# Substitutions in a minibinder against Type IV secretion protein Rhs

The target is Type IV secretion protein Rhs.

Target sequence: MNKLKNAIQNNTFNVDELSEIRKEMADLGITKVYDEALIKIDFGKYLRGLMGDPPSAMINPHAHHILFKKGLGQKQQELVREGQEILRRYGVDPIIGVENLVWAPNAVTGQHSLDALKEVVARLRAIEAIDGDFDDIVETLNDLGDIASTR

Starting binder sequence: HLAGLTPEEREALRRLEELIETVERLFLSRIELLEQAADETDERRKRELIRRARNAAALILQTIRRYKRQAARLHRELQERIRAAIREFRQ

Backbone model:
Amino acid sequence: MNKLKNAIQNNTFNVDELSEIRKEMADLGITKVYDEALIKIDFGKYLRGLMGDPPSAMINPHAHHILFKKGLGQKQQELVREGQEILRRYGVDPIIGVENLVWAPNAVTGQHSLDALKEVVARLRAIEAIDGDFDDIVETLNDLGDIASTR
Amino acid sequence: HLAGLTPEEREALRRLEELIETVERLFLSRIELLEQAADETDERRKRELIRRARNAAALILQTIRRYKRQAARLHRELQERIRAAIREFRQ
Repeated sequence: MNKLKNAIQNNTFNVDELSEIRKEMADLGITKVYDEALIKIDFGKYLRGLMGDPPSAMINPHAHHILFKKGLGQKQQELVREGQEILRRYGVDPIIGVENLVWAPNAVTGQHSLDALKEVVARLRAIEAIDGDFDDIVETLNDLGDIASTR
Repeated sequence: HLAGLTPEEREALRRLEELIETVERLFLSRIELLEQAADETDERRKRELIRRARNAAALILQTIRRYKRQAARLHRELQERIRAAIREFRQ
């Protein structure tokens, strides 16, 4: 088992266990409690525990959600909700799933723009439209994460 | 305000609500314990916090299973009362 898988298994947040609990809470109609609690965790510490330190050359790194964990305003939030539903259908937890997280420089301009969000959601829609699979979703997230980490 | 429910059925609904509230409380407690463990530098205390968080997760899943069993039982009892009422109406 590689070091990344071992770090995920040894992290205090077991992603598979938490995702299973969310599915069970969905049967009770209370996923809002899950989402609101998890959106508030310190993702810098979380990602460091899962993936190790950010690249040493990266200026002011932060843990960045490739598909934003929440939107600013109604239009962004509608797109975030749609993208998160796509990720969940493909087995990616949009809040704590490492597939949706990347180290990115703490750049202010454009990183959380509506245009960036539209691009992410459009890419996810495209994969769903061609009946893609989990690997297609992860590959697209990796590509989008590379873009976000170079802004 | 479900008209036509017996006192026993209303009590069963109250118990189901209590189970939901218990799940919510346990989940929030688990997240807090995991956050504390992530901040903890003493390995013994960190392991204790993780153990308590795992206990909370087990209780969450147990409580959800109890909810599902009690909800299914209430559903079946309601269906039987409705079927019995329909049979009496046809007579």

None of these binders has been made or tested; all structures and binding effects are predictions.

## Candidate 1

Q: In the starting design, our first reference, binder I31 rests against target L38. How does I to S at position 31 affect recognition of the target?

A: Predicted recognition suffers greatly, and the reference stands. No reliable binding pose emerges, probably because small, polar serine leaves a hydrophobic patch uncovered.

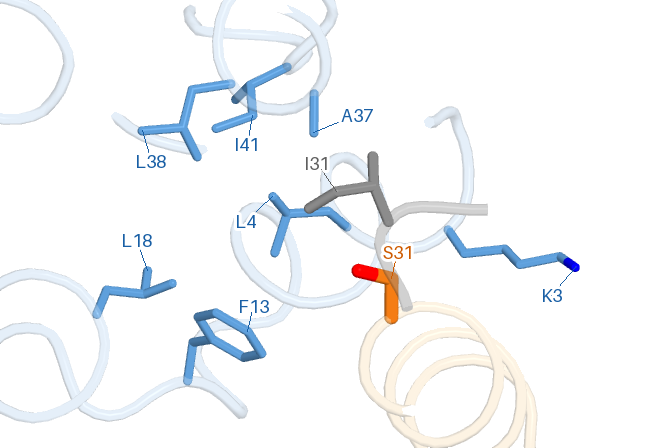
I to S at position 31, with the old side chain in gray, the new one in orange, and target residues including F13 and L38 in blue. Dashes in these pictures mark polar contacts in a single prediction; the text follows the consensus of the predictions, so the two can differ.

## Candidate 2

Q: Binder I20 touches target I30. Would I to K at position 20 make the binder better?

A: Probably, yes: it is predicted to be far better and becomes the reference. K20 keeps the contact with target I30 and also reaches L28. Lysine's long, flexible chain may cover both while leaving its charge in water.

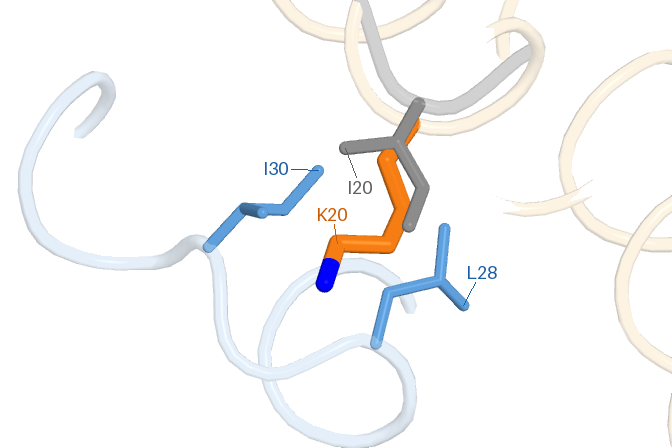
I to K at position 20, beside target L28 and I30.

## Candidate 3

Q: Binder K68 forms salt bridges with target E24 and D27. Does K to M at position 68 compromise recognition?

A: Yes, predicted recognition is severely compromised, so K68 stays. M68 lies against target D27 and L28, but it is uncharged, and this packing apparently cannot replace the salt bridges.

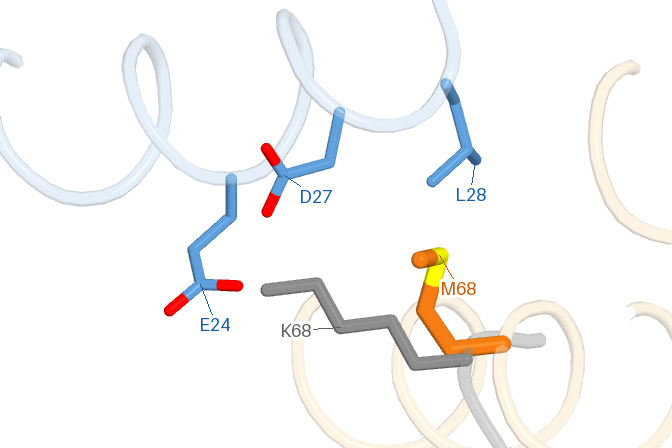
K to M at position 68, with target E24, D27 and L28.

## Candidate 4

Q: Binder F27 sits among target L18, I21, M25, Y34 and L38. What does F to V at position 27 do to recognition?

A: Predicted recognition falls sharply, and the substitution is dropped. The binder has no dependable placement, suggesting that valine is too small for the hydrophobic pocket the ring fills.

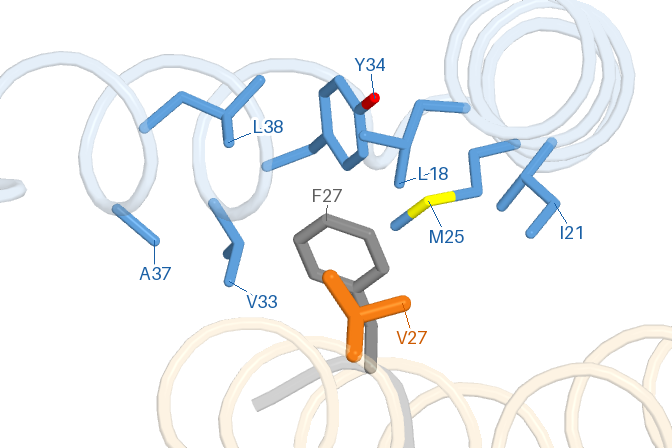
F to V at position 27, among target residues including I21, M25, Y34 and L38.

## Candidate 5

Q: Binder K68 pairs with the acidic target residues E24 and D27. Would K to I at position 68 improve the binder?

A: Probably not; it looks far worse, and the reference holds. No convincing complex is predicted. Isoleucine, like methionine, removes the positive charge, which points to the salt bridges as lysine's main contribution.

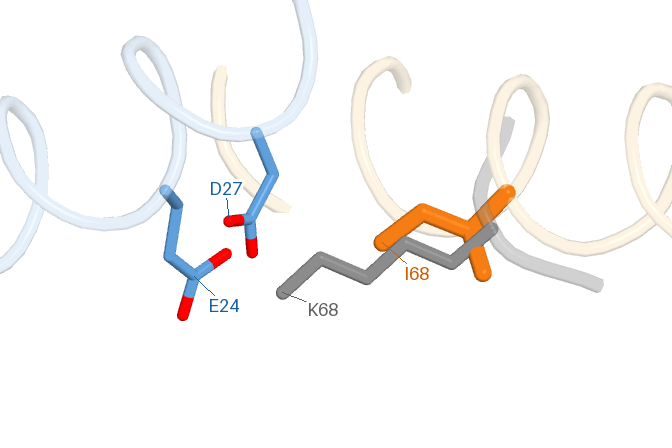
K to I at position 68, with target E24 and D27.

## Candidate 6

Q: Binder F89, near the end of the second helix, has no lasting contact with the target. Does F to A at position 89 compromise recognition?

A: No, predicted recognition is essentially unaffected, and the reference is kept. A89 makes no lasting contact either, so the position seems to lie outside the interface.

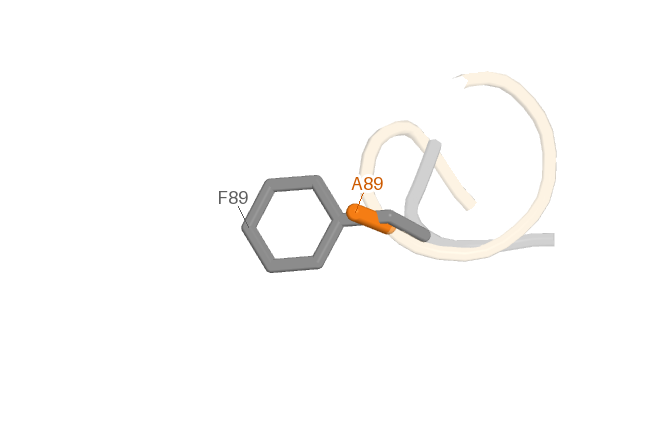
F to A at position 89, with the old binder overlaid on the new pose and no target residue near enough to draw.

## Candidate 7

Q: Binder R30 forms a salt bridge with target E17. Could you explain the effect of R to S at position 30?

A: Predicted recognition suffers, so R30 stays. S30 has no stable target contact. Binder I64 gains target M25, but binder F27 loses target L18 and binder E35 loses target I41. The missing charge pair is a likely cause, perhaps along with this shifted packing.

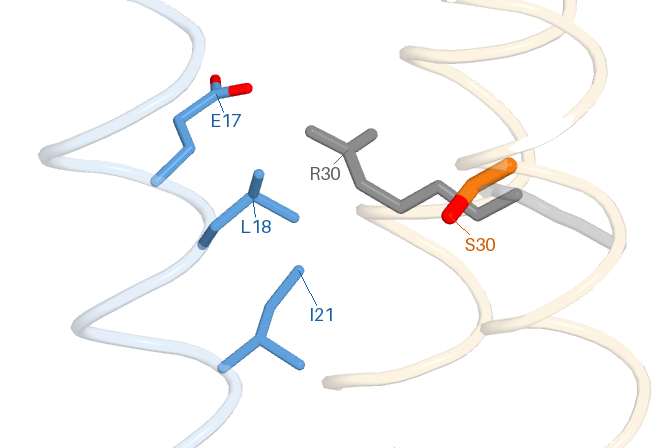
R to S at position 30, near target E17, L18 and I21.

## Candidate 8

Q: Binder K20 lies across target L28 and I30. Would K to F at position 20 make the binder better?

A: Probably not; the prediction is much worse, and K20 remains. The binding pose becomes uncertain. Although these target residues are hydrophobic, a rigid ring may fit them less easily than isoleucine or lysine does.

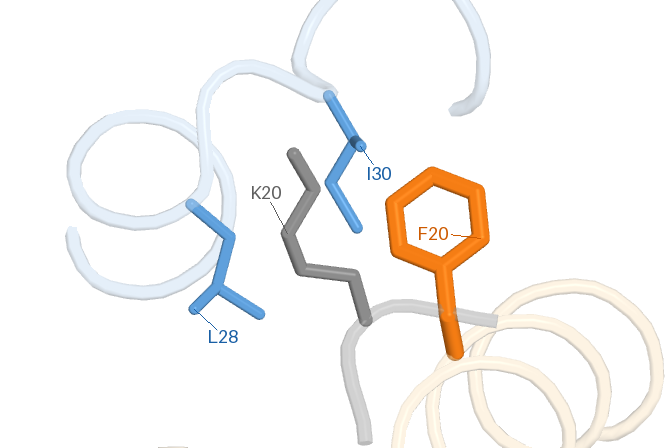
K to F at position 20, beside target L28 and I30.

## Candidate 9

Q: Binder A37 only grazes target T12. Does A to R at position 37 impair recognition?

A: Yes, the predicted loss is large, and alanine is retained. R37 presses against target T12, and binder F27 gains a contact with target A37. These added contacts do not explain the result.

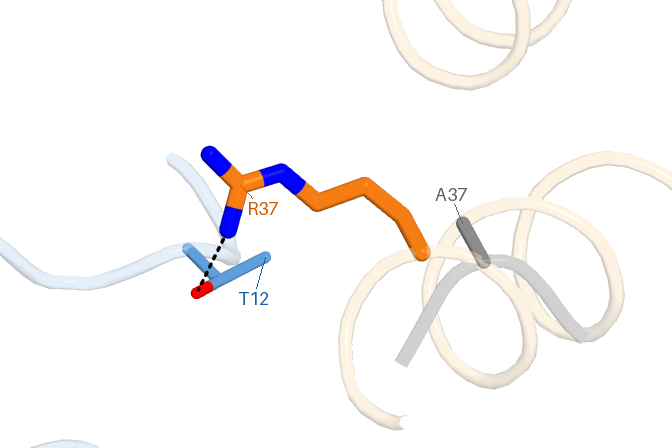
A to R at position 37, next to target T12.

## Candidate 10

Q: Binder L34 touches target F13, and its backbone hydrogen-bonds to target T12. How does recognition respond to L to F at position 34?

A: It is predicted to suffer, so the reference stands. F34 touches both target residues, but the hydrogen bond is gone. The larger ring may disturb the close fit with this target loop.

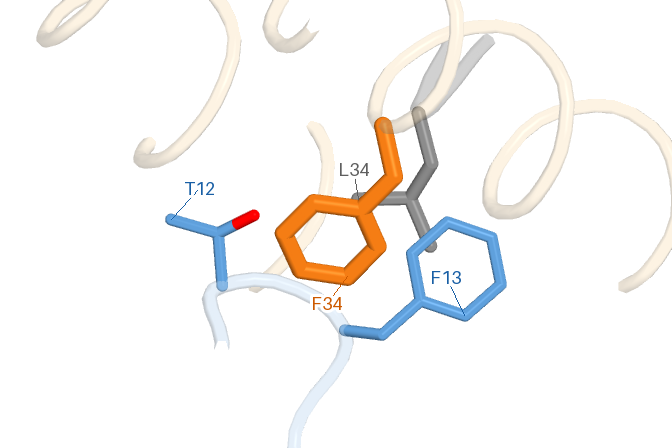
L to F at position 34, with target T12 and F13.

## Candidate 11

Q: Binder L28, in the first helix, rests on target V33. Would L to P at position 28 make the binder better?

A: Probably, yes; it is predicted to be better and becomes the reference, with K20 carried along. P28 touches target V33 and A37. Binder F27 also reaches target A37, and binder E35 gains a hydrogen bond to the backbone of target D42, while binder K20 loses target L28. Proline usually disrupts helices, but here its compact ring or a local bend may let the helix settle closer.

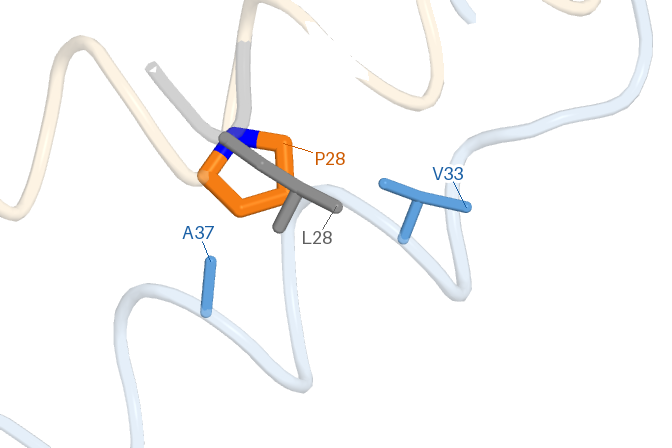
L to P at position 28, with target V33 and A37.

## Candidate 12

Q: Binder L34 now lies against target T12 and F13, keeping its backbone hydrogen bond to T12. Does L to N at position 34 compromise recognition?

A: Yes, predicted recognition declines, and L34 stays. N34 touches both residues and hydrogen-bonds to the backbone of target T12 instead, while binder P28 loses target A37. Since phenylalanine also does worse, a medium-sized nonpolar side chain seems to suit this site.

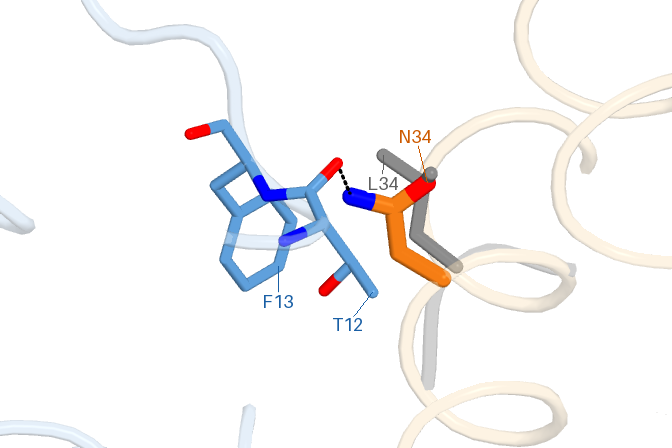
L to N at position 34, with target T12 and F13.

## Candidate 13

Q: Binder A57 lightly brushes target E17 and I21. What is the effect of A to T at position 57?

A: Predicted recognition suffers, and the substitution is discarded. T57 makes the same faint contacts, which leaves the decline unexplained. Threonine's lower preference for helices may contribute.

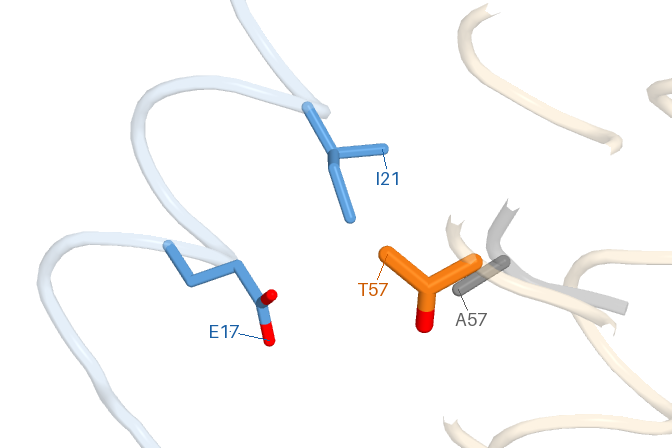
A to T at position 57, near target E17 and I21.

## Candidate 14

Q: Binder Y67 leans on target L28. Would Y to A at position 67 improve the binder?

A: Probably not; predicted binding looks about the same, so Y67 remains. A67 still touches target L28, and binder K20 regains its contact there. The aromatic ring appears dispensable.

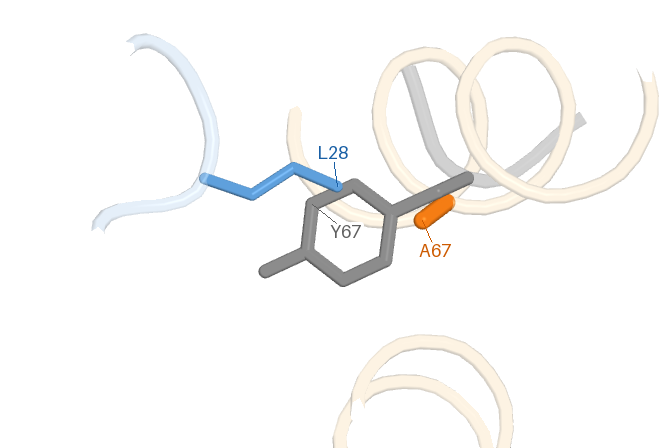
Y to A at position 67, beside target L28.

## Candidate 15

Q: Binder E35 touches target F13 and I41 and hydrogen-bonds to the backbone of target D42. Does E to D at position 35 weaken recognition?

A: Yes, predicted recognition weakens, and E35 is kept. D35 scarcely reaches those residues. Aspartate has the same charge but is one carbon shorter, so length is probably what matters.

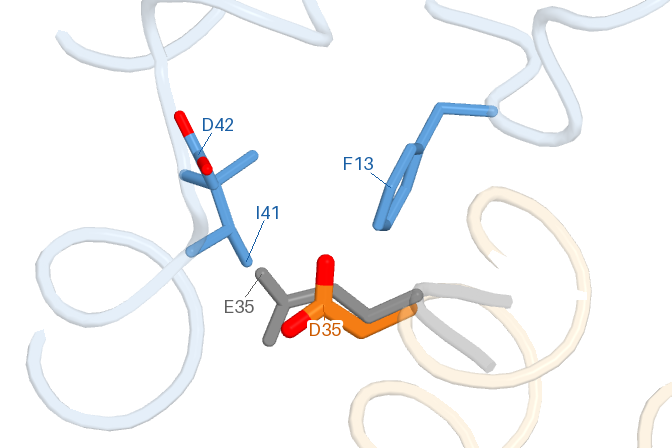
E to D at position 35, with target F13, I41 and D42.

## Candidate 16

Q: Binder I31 now contacts target F13 and L38. How does I to V at position 31 affect recognition?

A: Predicted recognition looks essentially the same, and the reference is unchanged. V31 keeps target L38 and trades F13 for A37. Set beside the serine result, this suggests that a smaller residue is tolerated if it remains hydrophobic.

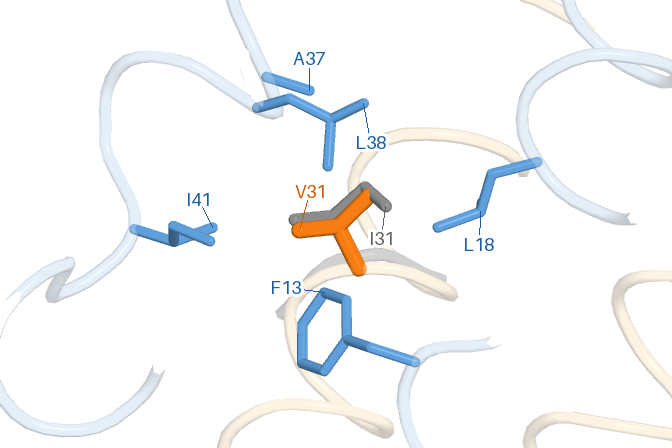
I to V at position 31, among target residues including F13, A37 and L38.

## Candidate 17

Q: Binder F27 nestles among target L18, I21, M25, Y34, A37 and L38. Would F to L at position 27 make the binder better?

A: Probably not; it is predicted to be far worse, and F27 stays. As with valine, no trustworthy pose is found. Hydrophobicity alone seems insufficient without the ring's size and flat shape.

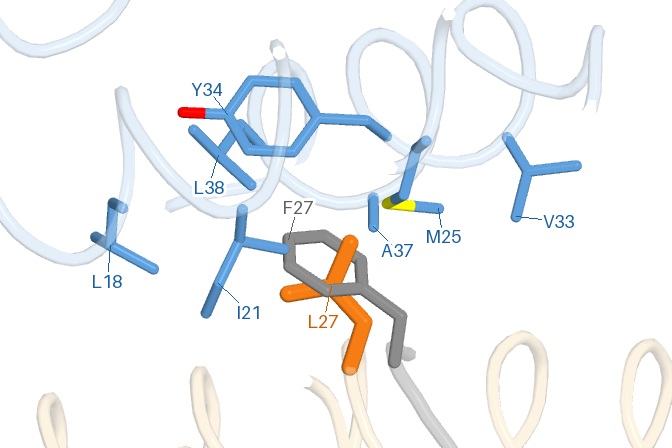
F to L at position 27, among target residues including I21, M25, Y34 and L38.

## Candidate 18

Q: Binder K46 makes no consistent target contact. Does K to H at position 46 compromise recognition?

A: No, predicted recognition is about the same, and the reference is retained. H46 only skims target T12, probably too lightly to matter.

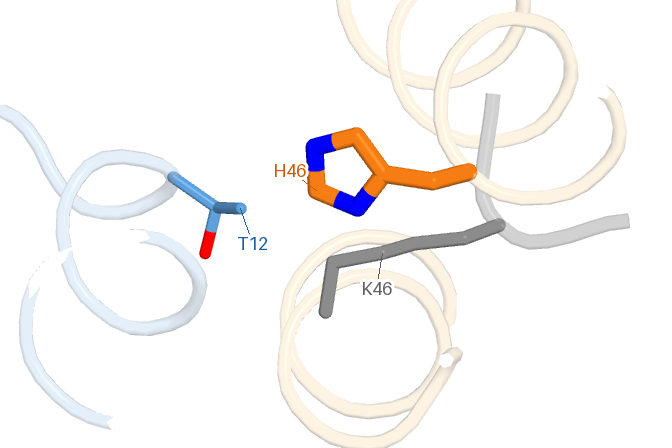
K to H at position 46, near target T12.

## What the predictions favor

The best design is candidate 11, which combines I to K at position 20 with L to P at position 28. It is predicted to be far better than the start, and its interface is modelled with confidence.

Final binder sequence: HLAGLTPEEREALRRLEELKETVERLFPSRIELLEQAADETDERRKRELIRRARNAAALILQTIRRYKRQAARLHRELQERIRAAIREFRQ

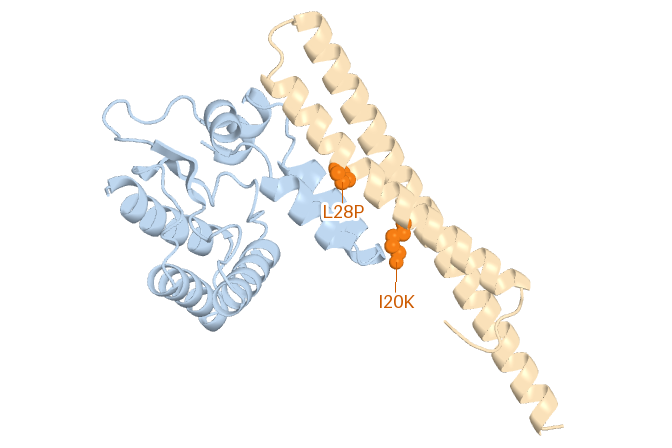
The final complex, with the target in pale blue, the binder in pale orange and the side chains that differ from the start as orange spheres.

The predictions favor a hydrophobic center on the binder's first helix: phenylalanine at position 27, set among the target's helical residues, and isoleucine or valine at 31, against target L38. Nearby, they prefer flexible lysine at 20, beside target I30, and proline over leucine at 28, against target V33 and A37. For the target's loops, they favor leucine at binder position 34, on T12 and F13, and glutamate at 35, long enough to reach the backbone of D42.

Around this center, they favor complementary charges: binder R30 with target E17, and binder K68 with target E24 and D27. Binder D39 also pairs with target K45, though no candidate tests it.

The substitutions tried at binder positions 46, 67 and 89 make little predicted difference. The predictions argue against valine or leucine at 27, serine at 31, phenylalanine at 20, a bulkier or polar residue at 34, a shorter acid at 35, loss of the positive charge at 30 or 68, and enlarging alanine to arginine at 37 or to threonine at 57.